The binder covers a surface formed by the C-terminal strand of its target, along with neighbouring strands and loops. The target is a bacterial protein containing a Phage-Barnase-EndoU-ColicinE5/D-RelE like nuclease 2 domain, and the binder is an antibody Fv with a heavy chain (HC) and a light chain (LC). Nothing here is measured in a laboratory: every structure and every effect is a computed prediction.

Target sequence: MNDEPLIFIDHNGRKIRLTSERQNHILEHPEMLEQLNKIRETISSPEIVIATDADKTVHVYHRYYNTTPVTSKFLLVVVKMLDDDAFILTAFFSNRSKKGSILWQA

Starting design: VH: QVQLVQSGAEVKKPGASVKVSCKAFGYTFIRAIIHWVRQAPGQGLEWVGWIYPKIDLTNYAQKFQGRVTMTRDTSISTAYMELSRLRSDDTAVYYCARFLAQEGMKFIWGQGTMVTVSS VL: DIQMTQSPSSVSASVGDRVTIACRASESISNRLNWYQQRPGKAPQLLIYAASSLESGVPSRFSGSGSGTDFTLTINSLQPEDFATYYCQQQYHSSPTFGGGTKLEIK

A model of the two together, with the target as the first chain:
């Protein structure tokens, strides 16, 4: 198995990594099975990006989906932003945004 | 150029609800967040919440959770704020304000709507 | 929530005076501070954003400074139209919060 992280390019051209370990963490939510295409789309074309109040280096990319495996309509992709690195911490469906500073609106 | 025009003043009794409208002009309505901010007579400004019209996503101040509902009608470029179970300390001018993060994190305000709650 | 403390709560001044208004945040907000002017019966109007950037159309006698927790609005050579209430506002957290206001009155 290839242990190389998946690489996503966000709406600003920034490289975002998803490691196998973080992928396994996301799959602890069974509704996230086979949702990698939505994670990619949410990173590349978010509708709103919010820096969390608790940690401003944590940015949450939000995208609306009319059809999901659950009743929730938004995919939230949680990204840690460092000077020379950015990586996905987790992803999940929700009907609520994260609280924080609004950084981007599509 | 950018302008927000709000509905007229309201007088309500305690326990009633009020719905204030905010019609947008001069920009693409769905692209910008609409904040709602209120000001009681002689008092400072208090944030109520926001709605993102593009995706119907809302965020409410904890104080108003359960009593406020923010909606929009994109066909007429109009946002709404409804506040229920009114009490006298809800008497205030209610402002809508346009916010687009890419434009310097600043508000463009509507003219305000006076809501008076009295028995 | 971040508390914003303004001082003074009011100030009396004459046309031509220099006035300084202070705003303190309960925690660091970087430069994410805005200043508004509000005339009676009117909506607030933006003067300064990002602590020190002058909004288009605002006279150069207005200036802002500071970062972190301590911020200042300065009005040089007051004009009759400057007698109003001034508010600071943080845009660092999801719940924007406002200072209590400073009423600037003619002496």
């Amino acid at each position: 198995m290839n242990d190389e992280p998946l690489i996503f390019i966000d709406h600003n051209g920034r490289k975002i990594r998803l490691t196998s370990e973080r992928q396994n963490h996301i799959l602890e939510h069974p509704e996230m099975l086979e949702q990698l295409n939505k994670i990619r789309e949410t990173i590349s074309s978010p509708e709103i990006v919010i820096a969390t109040d608790a940690d401003k280096t944590v940015h949450v990319y939000h995208r609306y989906y009319n059809t999901t495996p659950v009743t929730s309509k938004f995919l939230l992709v949680v990204v840690k932003m460092l000077d020379d690195d950015a990586f996905i911490l987790t992803a999940f469906f929700s009907n609520r945004s994260k609280k924080g500073s609004i950084l981007w609106q599509a | 150029q950018v302008q927000l025009v709000q509905s007229g003043a309201e007088v309500k009794k305690p326990g009633a609800s009020v719905k204030v409208s905010c019609k947008a002009f001069g920009y693409t309505f769905i692209r910008a967040i609409i904040h709602w901010v209120r000001q009681a007579p002689g008092q400072g400004l208090e944030w109520v919440g926001w709605i993102y019209p593009k995706i119907d996503l809302t965020n409410y101040a904890q104080k108003f959770q359960g009593r406020v509902t923010m909606t929009r009608d994109t066909s007429i470029s109009t946002a709404y704020m409804e506040l229920s179970r009114l009490r006298s300390d809800d008497t205030a001018v209610y402002y809508c304000a346009r916010f687009l993060a890419q434009e310097g994190m600043k508000f463009i305000w509507g003219q305000g709507t006076m809501v008076t709650v009295s028995s | 929530d971040i508390q914003m403390t303004q001082s003074p709560s009011s100030v009396s001044a004459s046309v031509g005076d220099r006035v300084t208004i202070a705003c303190r945040a309960s925690e660091s907000i970087s430069n994410r501070l805005n200043w508004y002017q509000q005339r009676p019966g009117k909506a607030p109007q933006l003067l300064i954003y990002a602590a020190s950037s002058l909004e288009s159309g605002v006279p150069s006698r207005f200036s802002g400074s500071g970062s972190g927790t301590d911020f200042t609005l300065t009005i040089n050579s007051l004009q009759p139209e400057d007698f109003a209430t001034y508010y600071c506002q943080q845009q660092y957290h999801s719940s924007p919060t406002f200072g209590g206001g400073t009423k600037l009155e003619i002496k």

Numbering runs sequentially along each chain rather than following an antibody scheme. Binder residues carry the prefix HC or LC, and unprefixed residues belong to the target. Each round ranks a variant against the working design, the best so far, which is initially the starting design.

## Round 1: HC W50→D

With HC W50→D, predicted binding weakens. In CDR-H2, HC W50 rests against I102 on the target's C-terminal strand. The variant cannot be placed reliably, but a short, charged aspartate is probably a poor substitute for an indole ring beside this hydrophobic residue.

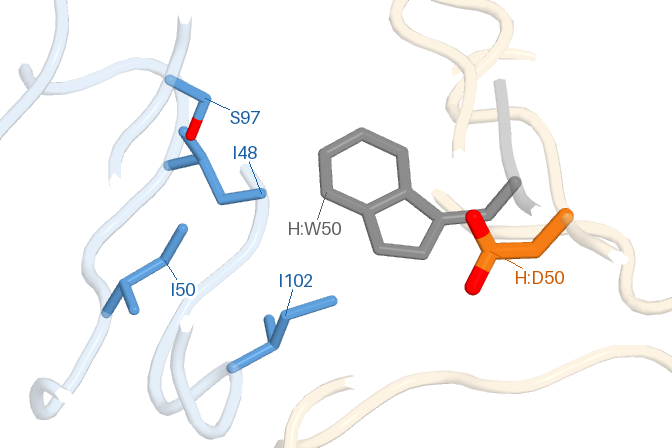
HC W50→D near I48, I50, S97 and I102, with the old side chain gray, the new one orange and target residues blue. Dashes in these pictures mark polar contacts in a single prediction; a bond that most other predictions lack is treated as absent in the text.

## Round 2: HC A32→K

The HC A32→K variant's predicted affinity appears far lower than that of the working design. HC A32, in CDR-H1, only grazes Q105, and the variant has no dependable pose. So slight a contact does not explain the loss, though lysine may be too large for this position.

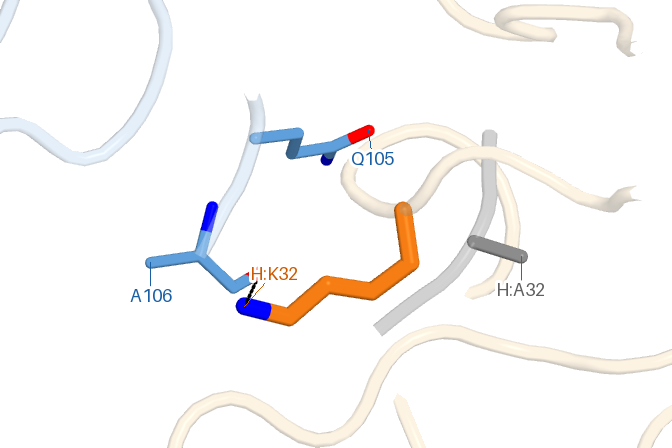
HC A32→K beside target residues Q105 and A106.

## Round 3: HC K54→Y and HC F99→T

For HC K54→Y with HC F99→T, the computed effect on binding is strongly unfavorable. HC K54 in CDR-H2 scarcely reaches E47 and A106, whereas HC F99 in CDR-H3 lies against I102 and hydrogen-bonds to Q105 through its backbone. The new contacts are uncertain. Losing the phenyl ring is a plausible cause, but this round cannot separate the mutations.

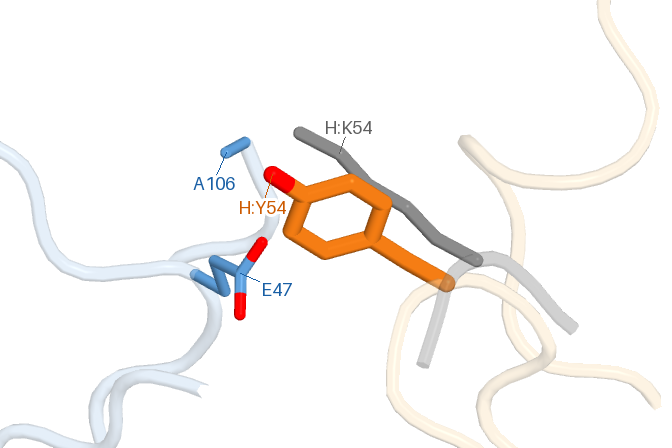
HC K54→Y near E47 and A106, with the variant superimposed on the earlier design's pose.

## Round 4: HC Y52→V

Modeling suggests that HC Y52→V loosens binding relative to the working design. This CDR-H2 tyrosine hydrogen-bonds to the backbone of E47 and A106 and contacts E47, I48 and Q105. No trustworthy pose emerges for valine, which has neither the ring's reach nor a hydroxyl and presumably cannot bridge these segments.

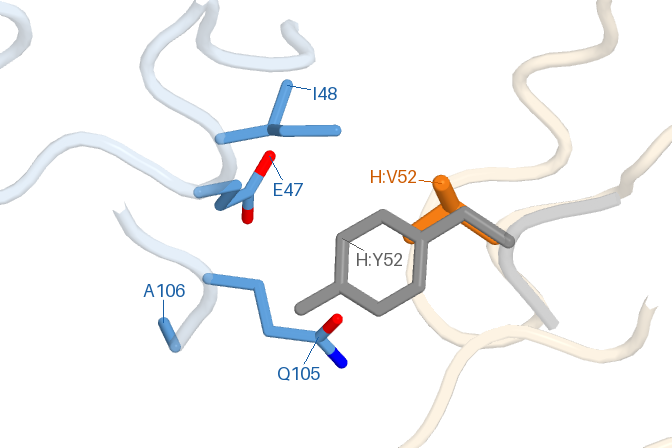
HC Y52→V among target residues E47, I48, Q105 and A106.

## Round 5: HC F99→L

As far as predicted binding goes, HC F99→L is highly detrimental. It removes the ring that meets I102 and leaves the binding geometry unresolved. Since leucine is also nonpolar, the site seems to need phenylalanine's size or flat shape as well as its hydrophobicity.

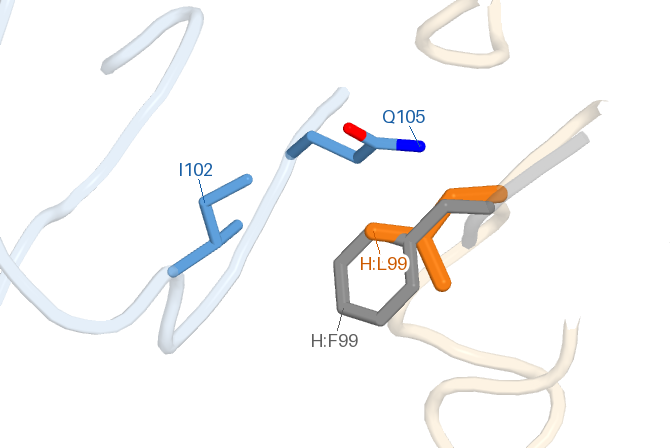
HC F99→L beside target residues I102 and Q105.

## Round 6: HC R31→Y

With HC R31→Y, binding is expected to weaken. HC R31 in CDR-H1 bonds to Q105 through its backbone, which tyrosine could in principle also do. The variant's placement is uncertain, and the contacts leave the decline unexplained.

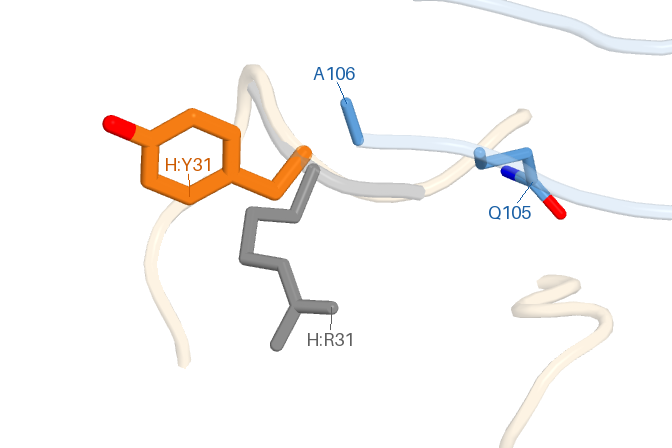
HC R31→Y near target residues Q105 and A106.

## Round 7: HC L100→K

The HC L100→K variant's computed affinity appears higher than that of the working design. Leucine at this CDR-H3 position simply leans on Q105. Lysine keeps that contact and adds hydrogen bonds to the backbone of Q105 and A106, although the HC R31 bond to Q105 is lost. Its long, positively charged side chain probably suits the exposed oxygens at the end of the target chain. The mutation is carried forward.

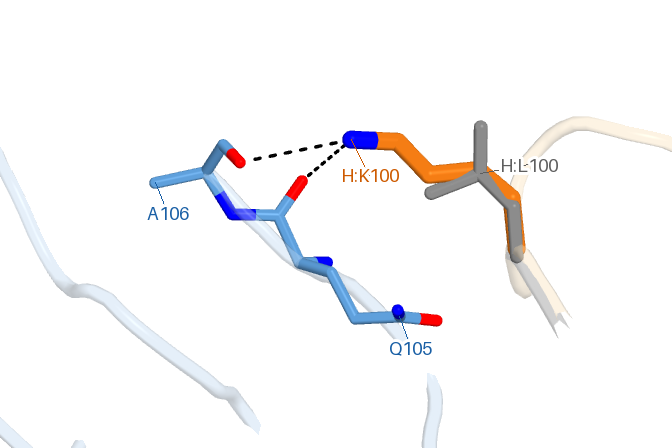
HC L100→K beside target residues Q105 and A106.

## Round 8: HC Y52→R

For HC Y52→R, the predicted effect on binding is very unfavorable. In the working design, the tyrosine touches I48 and Q105 and bonds to the backbone of E47 and A106. The variant yields no reliable complex. Arginine is long and can donate hydrogen bonds, so this result, like that for valine, suggests a need for the rigid, uncharged phenol.

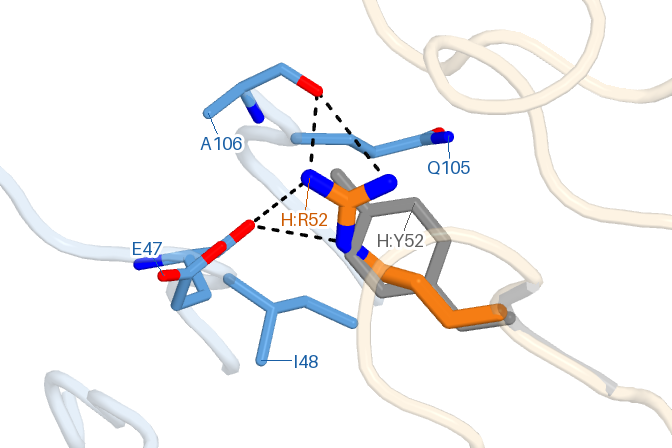
HC Y52→R among target residues E47, I48, Q105 and A106.

## Round 9: HC A101→S

The model suggests that HC A101→S greatly loosens binding. This CDR-H3 alanine sits against I102 and L103 while its backbone bonds to Q105. Serine's contacts cannot be assigned, but its hydroxyl may be poorly accommodated in a snug, nonpolar site.

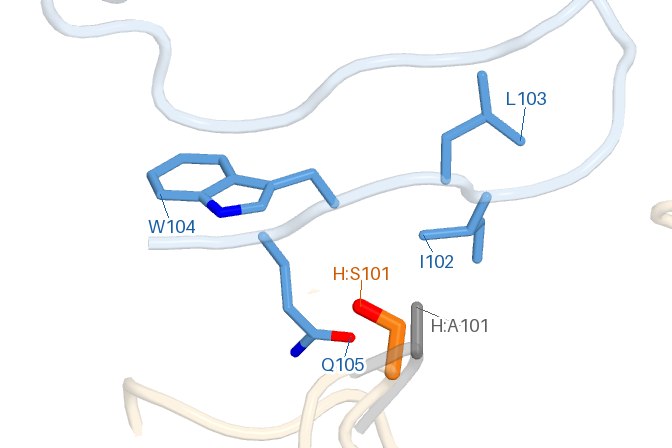
HC A101→S alongside target residues I102, L103, W104 and Q105.

## Round 10: HC K54→R and LC Y92→H

In terms of predicted binding, HC K54→R with LC Y92→H is beneficial. In the current working design, HC K54 forms a salt bridge with E47; arginine preserves it and also reaches A106. In CDR-L3, histidine, like tyrosine, contacts K56 and uses its backbone to bond to K56 and S101. The added A106 contact may help, but neither mutation is tested alone. Both enter the working design.

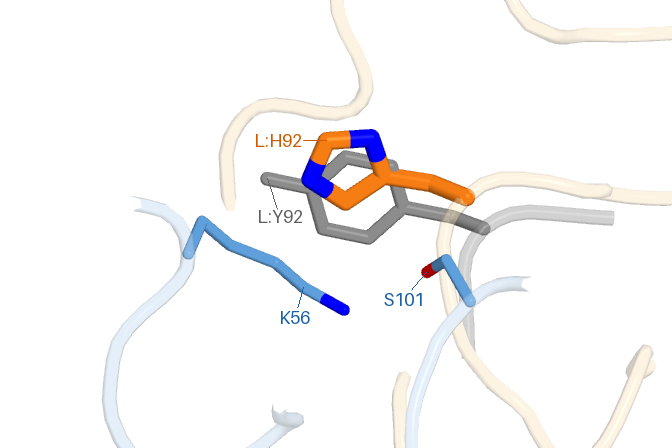
LC Y92→H beside target residues K56 and S101.

## Round 11: HC I55→Q and LC H93→Y

With HC I55→Q and LC H93→Y, modeled binding weakens sharply. HC I55 in CDR-H2 nestles against E47, Y64 and F74, and LC H93 in CDR-L3 adjoins D53. The variant has no credible pose. A polar amide may suit the aromatic patch poorly, or tyrosine may crowd D53, and the loss cannot be assigned to either.

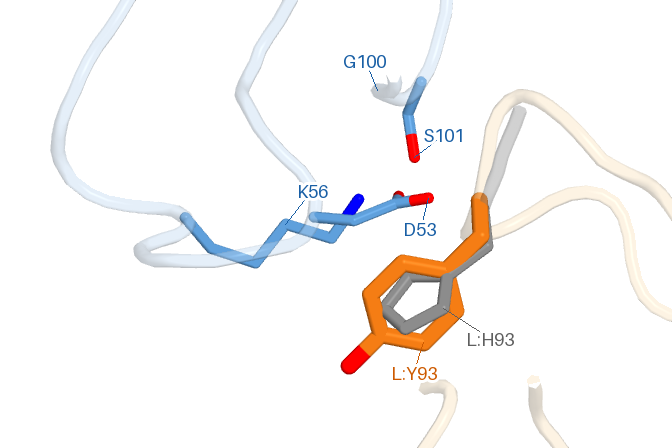
LC H93→Y near target residues D53, K56, G100 and S101.

## Round 12: HC A101→K

The HC A101→K variant's predicted affinity seems far below the working design's. Lysine retains alanine's contacts and also presses on Q105. Elsewhere, HC I33 and HC W50 lose I102 and HC Y52 loses Q105, while LC H93 and LC S94 gain contacts. The extra bulk may displace the heavy chain, which together with the serine result suggests that a small, nonpolar residue fits best.

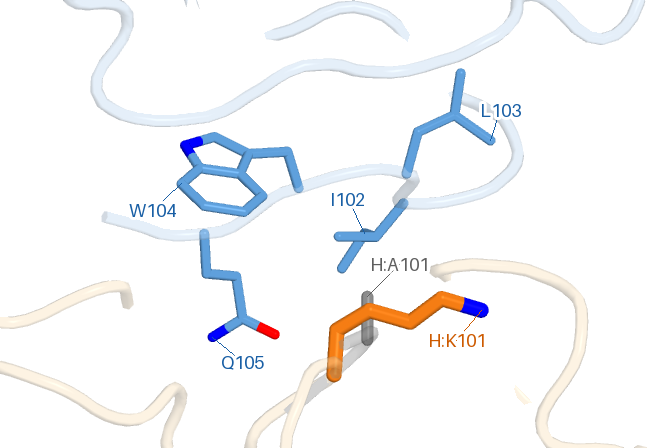
HC A101→K alongside target residues I102, L103, W104 and Q105.

## Round 13: LC S94→W

For LC S94→W, the computed effect on binding is roughly neutral. This CDR-L3 serine bonds to D53 through both side chain and backbone and touches K99 and G100. Tryptophan instead spreads over I50, K98, K99 and I102 and makes a backbone-to-backbone bond with G100. LC H93 gains a bond to D53 and contact with G100, but HC I33 loses I102 and LC H92 loses its bond to K56. These changes apparently cancel, and serine stays.

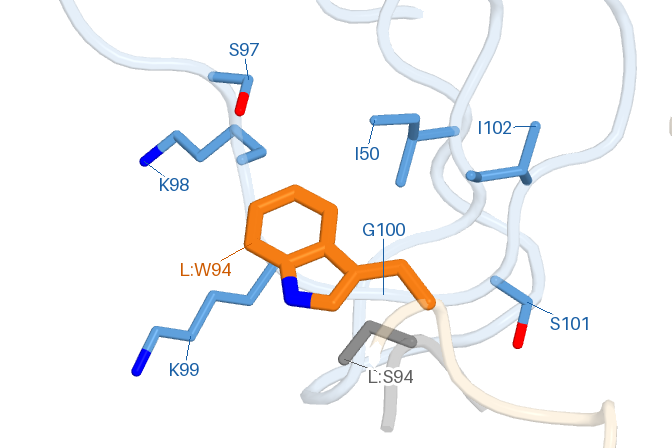
LC S94→W near I50 and the target segment from S97 to I102.

## Round 14: HC Q102→W

Modeling indicates that HC Q102→W loosens binding considerably. The glutamine, in CDR-H3, lies along W104 and Q105 and hydrogen-bonds to the Q105 backbone. No convincing arrangement is found for tryptophan, whose bulky ring probably cannot reproduce the amide's bonding geometry.

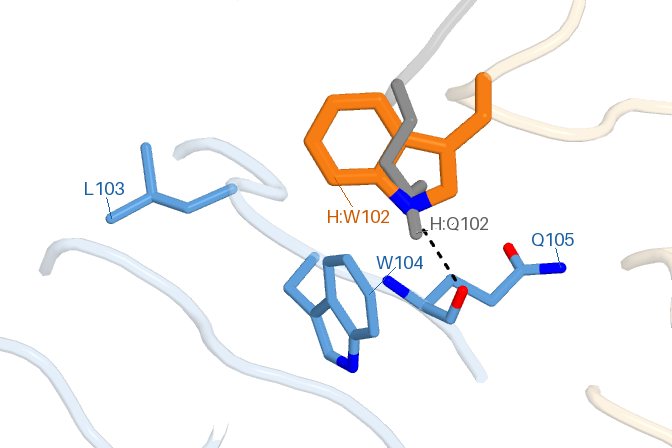
HC Q102→W near target residues L103, W104 and Q105.

## Round 15: LC H93→M

As far as modeled binding goes, LC H93→M is detrimental. Both residues rest against D53, so the contacts do not account for the difference. Polar histidine may simply be a better neighbour for a carboxylate.

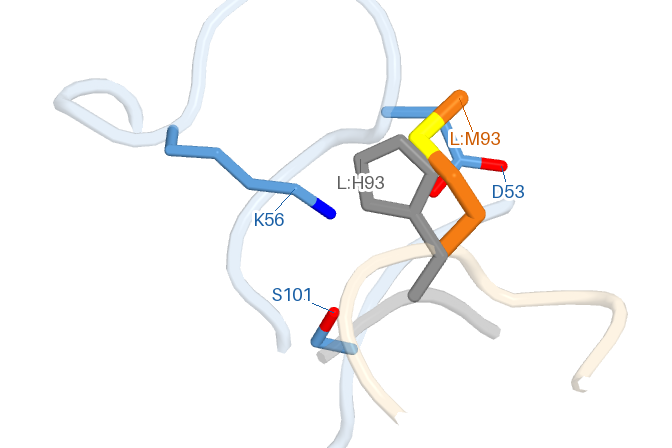
LC H93→M near target residues D53, K56 and S101.

## Round 16: HC Q102→L

With HC Q102→L, predicted binding weakens greatly. The resulting pose is uncertain, but leucine, although close to glutamine in size, has no side-chain group to bond to the Q105 backbone. Alongside the tryptophan result, this suggests that the amide itself matters.

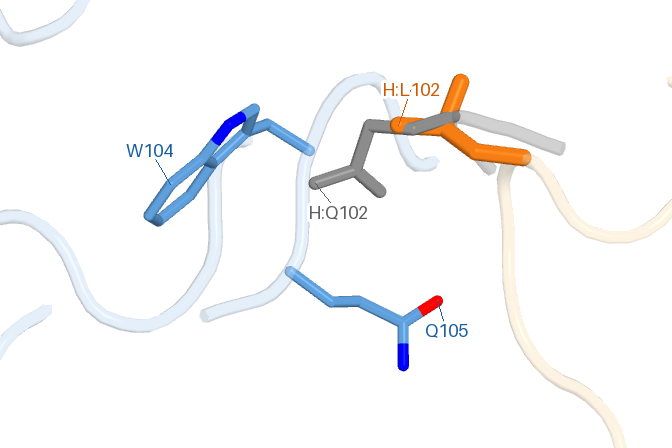
HC Q102→L beside target residues W104 and Q105.

## Round 17: HC L57→D

The modeled complex suggests that HC L57→D tightens binding. In the working design, this CDR-H2 leucine touches only S97. Aspartate hydrogen-bonds to S97 and contacts F74, while HC M105 regains contact with L103. A hydrogen-bond acceptor probably matches this polar loop residue better than a hydrocarbon does. The mutation is kept.

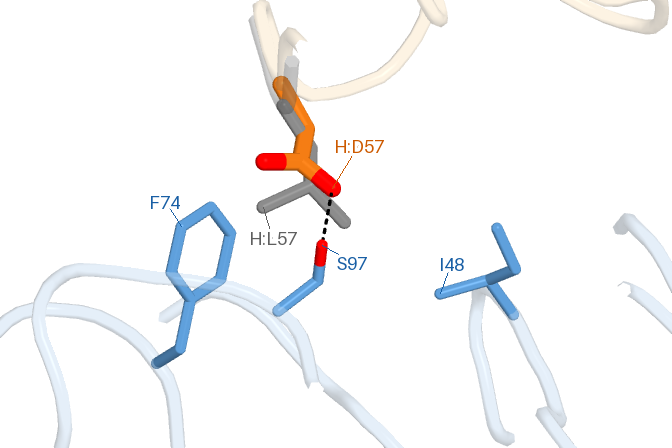
HC L57→D near target residues I48, F74 and S97.

## The resulting design and the target's preferences

The best design overall combines HC K54→R, HC L57→D, HC L100→K and LC Y92→H. It ranks far above the starting design in predicted binding, and its interface is modeled with moderate confidence.

Final design: VH: QVQLVQSGAEVKKPGASVKVSCKAFGYTFIRAIIHWVRQAPGQGLEWVGWIYPRIDDTNYAQKFQGRVTMTRDTSISTAYMELSRLRSDDTAVYYCARFKAQEGMKFIWGQGTMVTVSS VL: DIQMTQSPSSVSASVGDRVTIACRASESISNRLNWYQQRPGKAPQLLIYAASSLESGVPSRFSGSGSGTDFTLTINSLQPEDFATYYCQQQHHSSPTFGGGTKLEIK

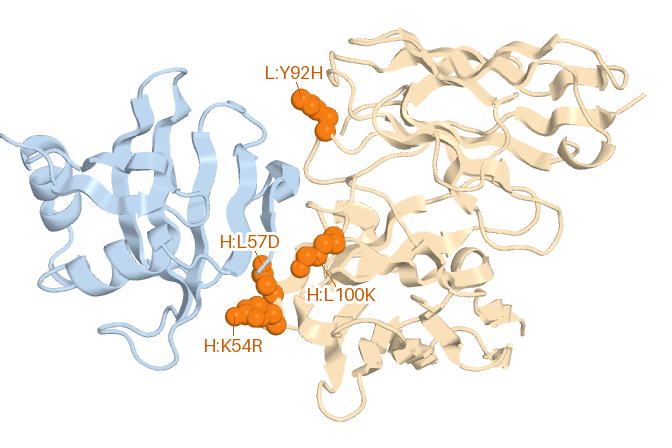
The final complex, with the target pale blue, the binder pale orange and side chains that differ from the start as orange spheres.

The predictions favor close nonpolar packing on the target's C-terminal strand: aromatic HC W50 and HC F99 join HC I33 against I102, and small HC A101 fits beside I102 and L103. At the end of that strand, they favor side chains that hydrogen-bond to the target backbone, namely HC Y52, HC K100 and HC Q102.

Around this core, the preferred design has a positive residue at HC 54 facing E47, hydrophobic HC I55 against Y64 and F74, and an acceptor at HC 57 for S97, although HC 54 and HC 55 are varied only in paired mutations. CDR-L3 holds the loop bearing D53 and K56, with histidine favored at LC 93 and either serine or tryptophan tolerated at LC 94.

The predictions argue against removing the rings at HC 50, HC 52 or HC 99, enlarging HC A32 or HC A101, placing tyrosine at HC 31, and exchanging the HC Q102 amide for a hydrophobic side chain.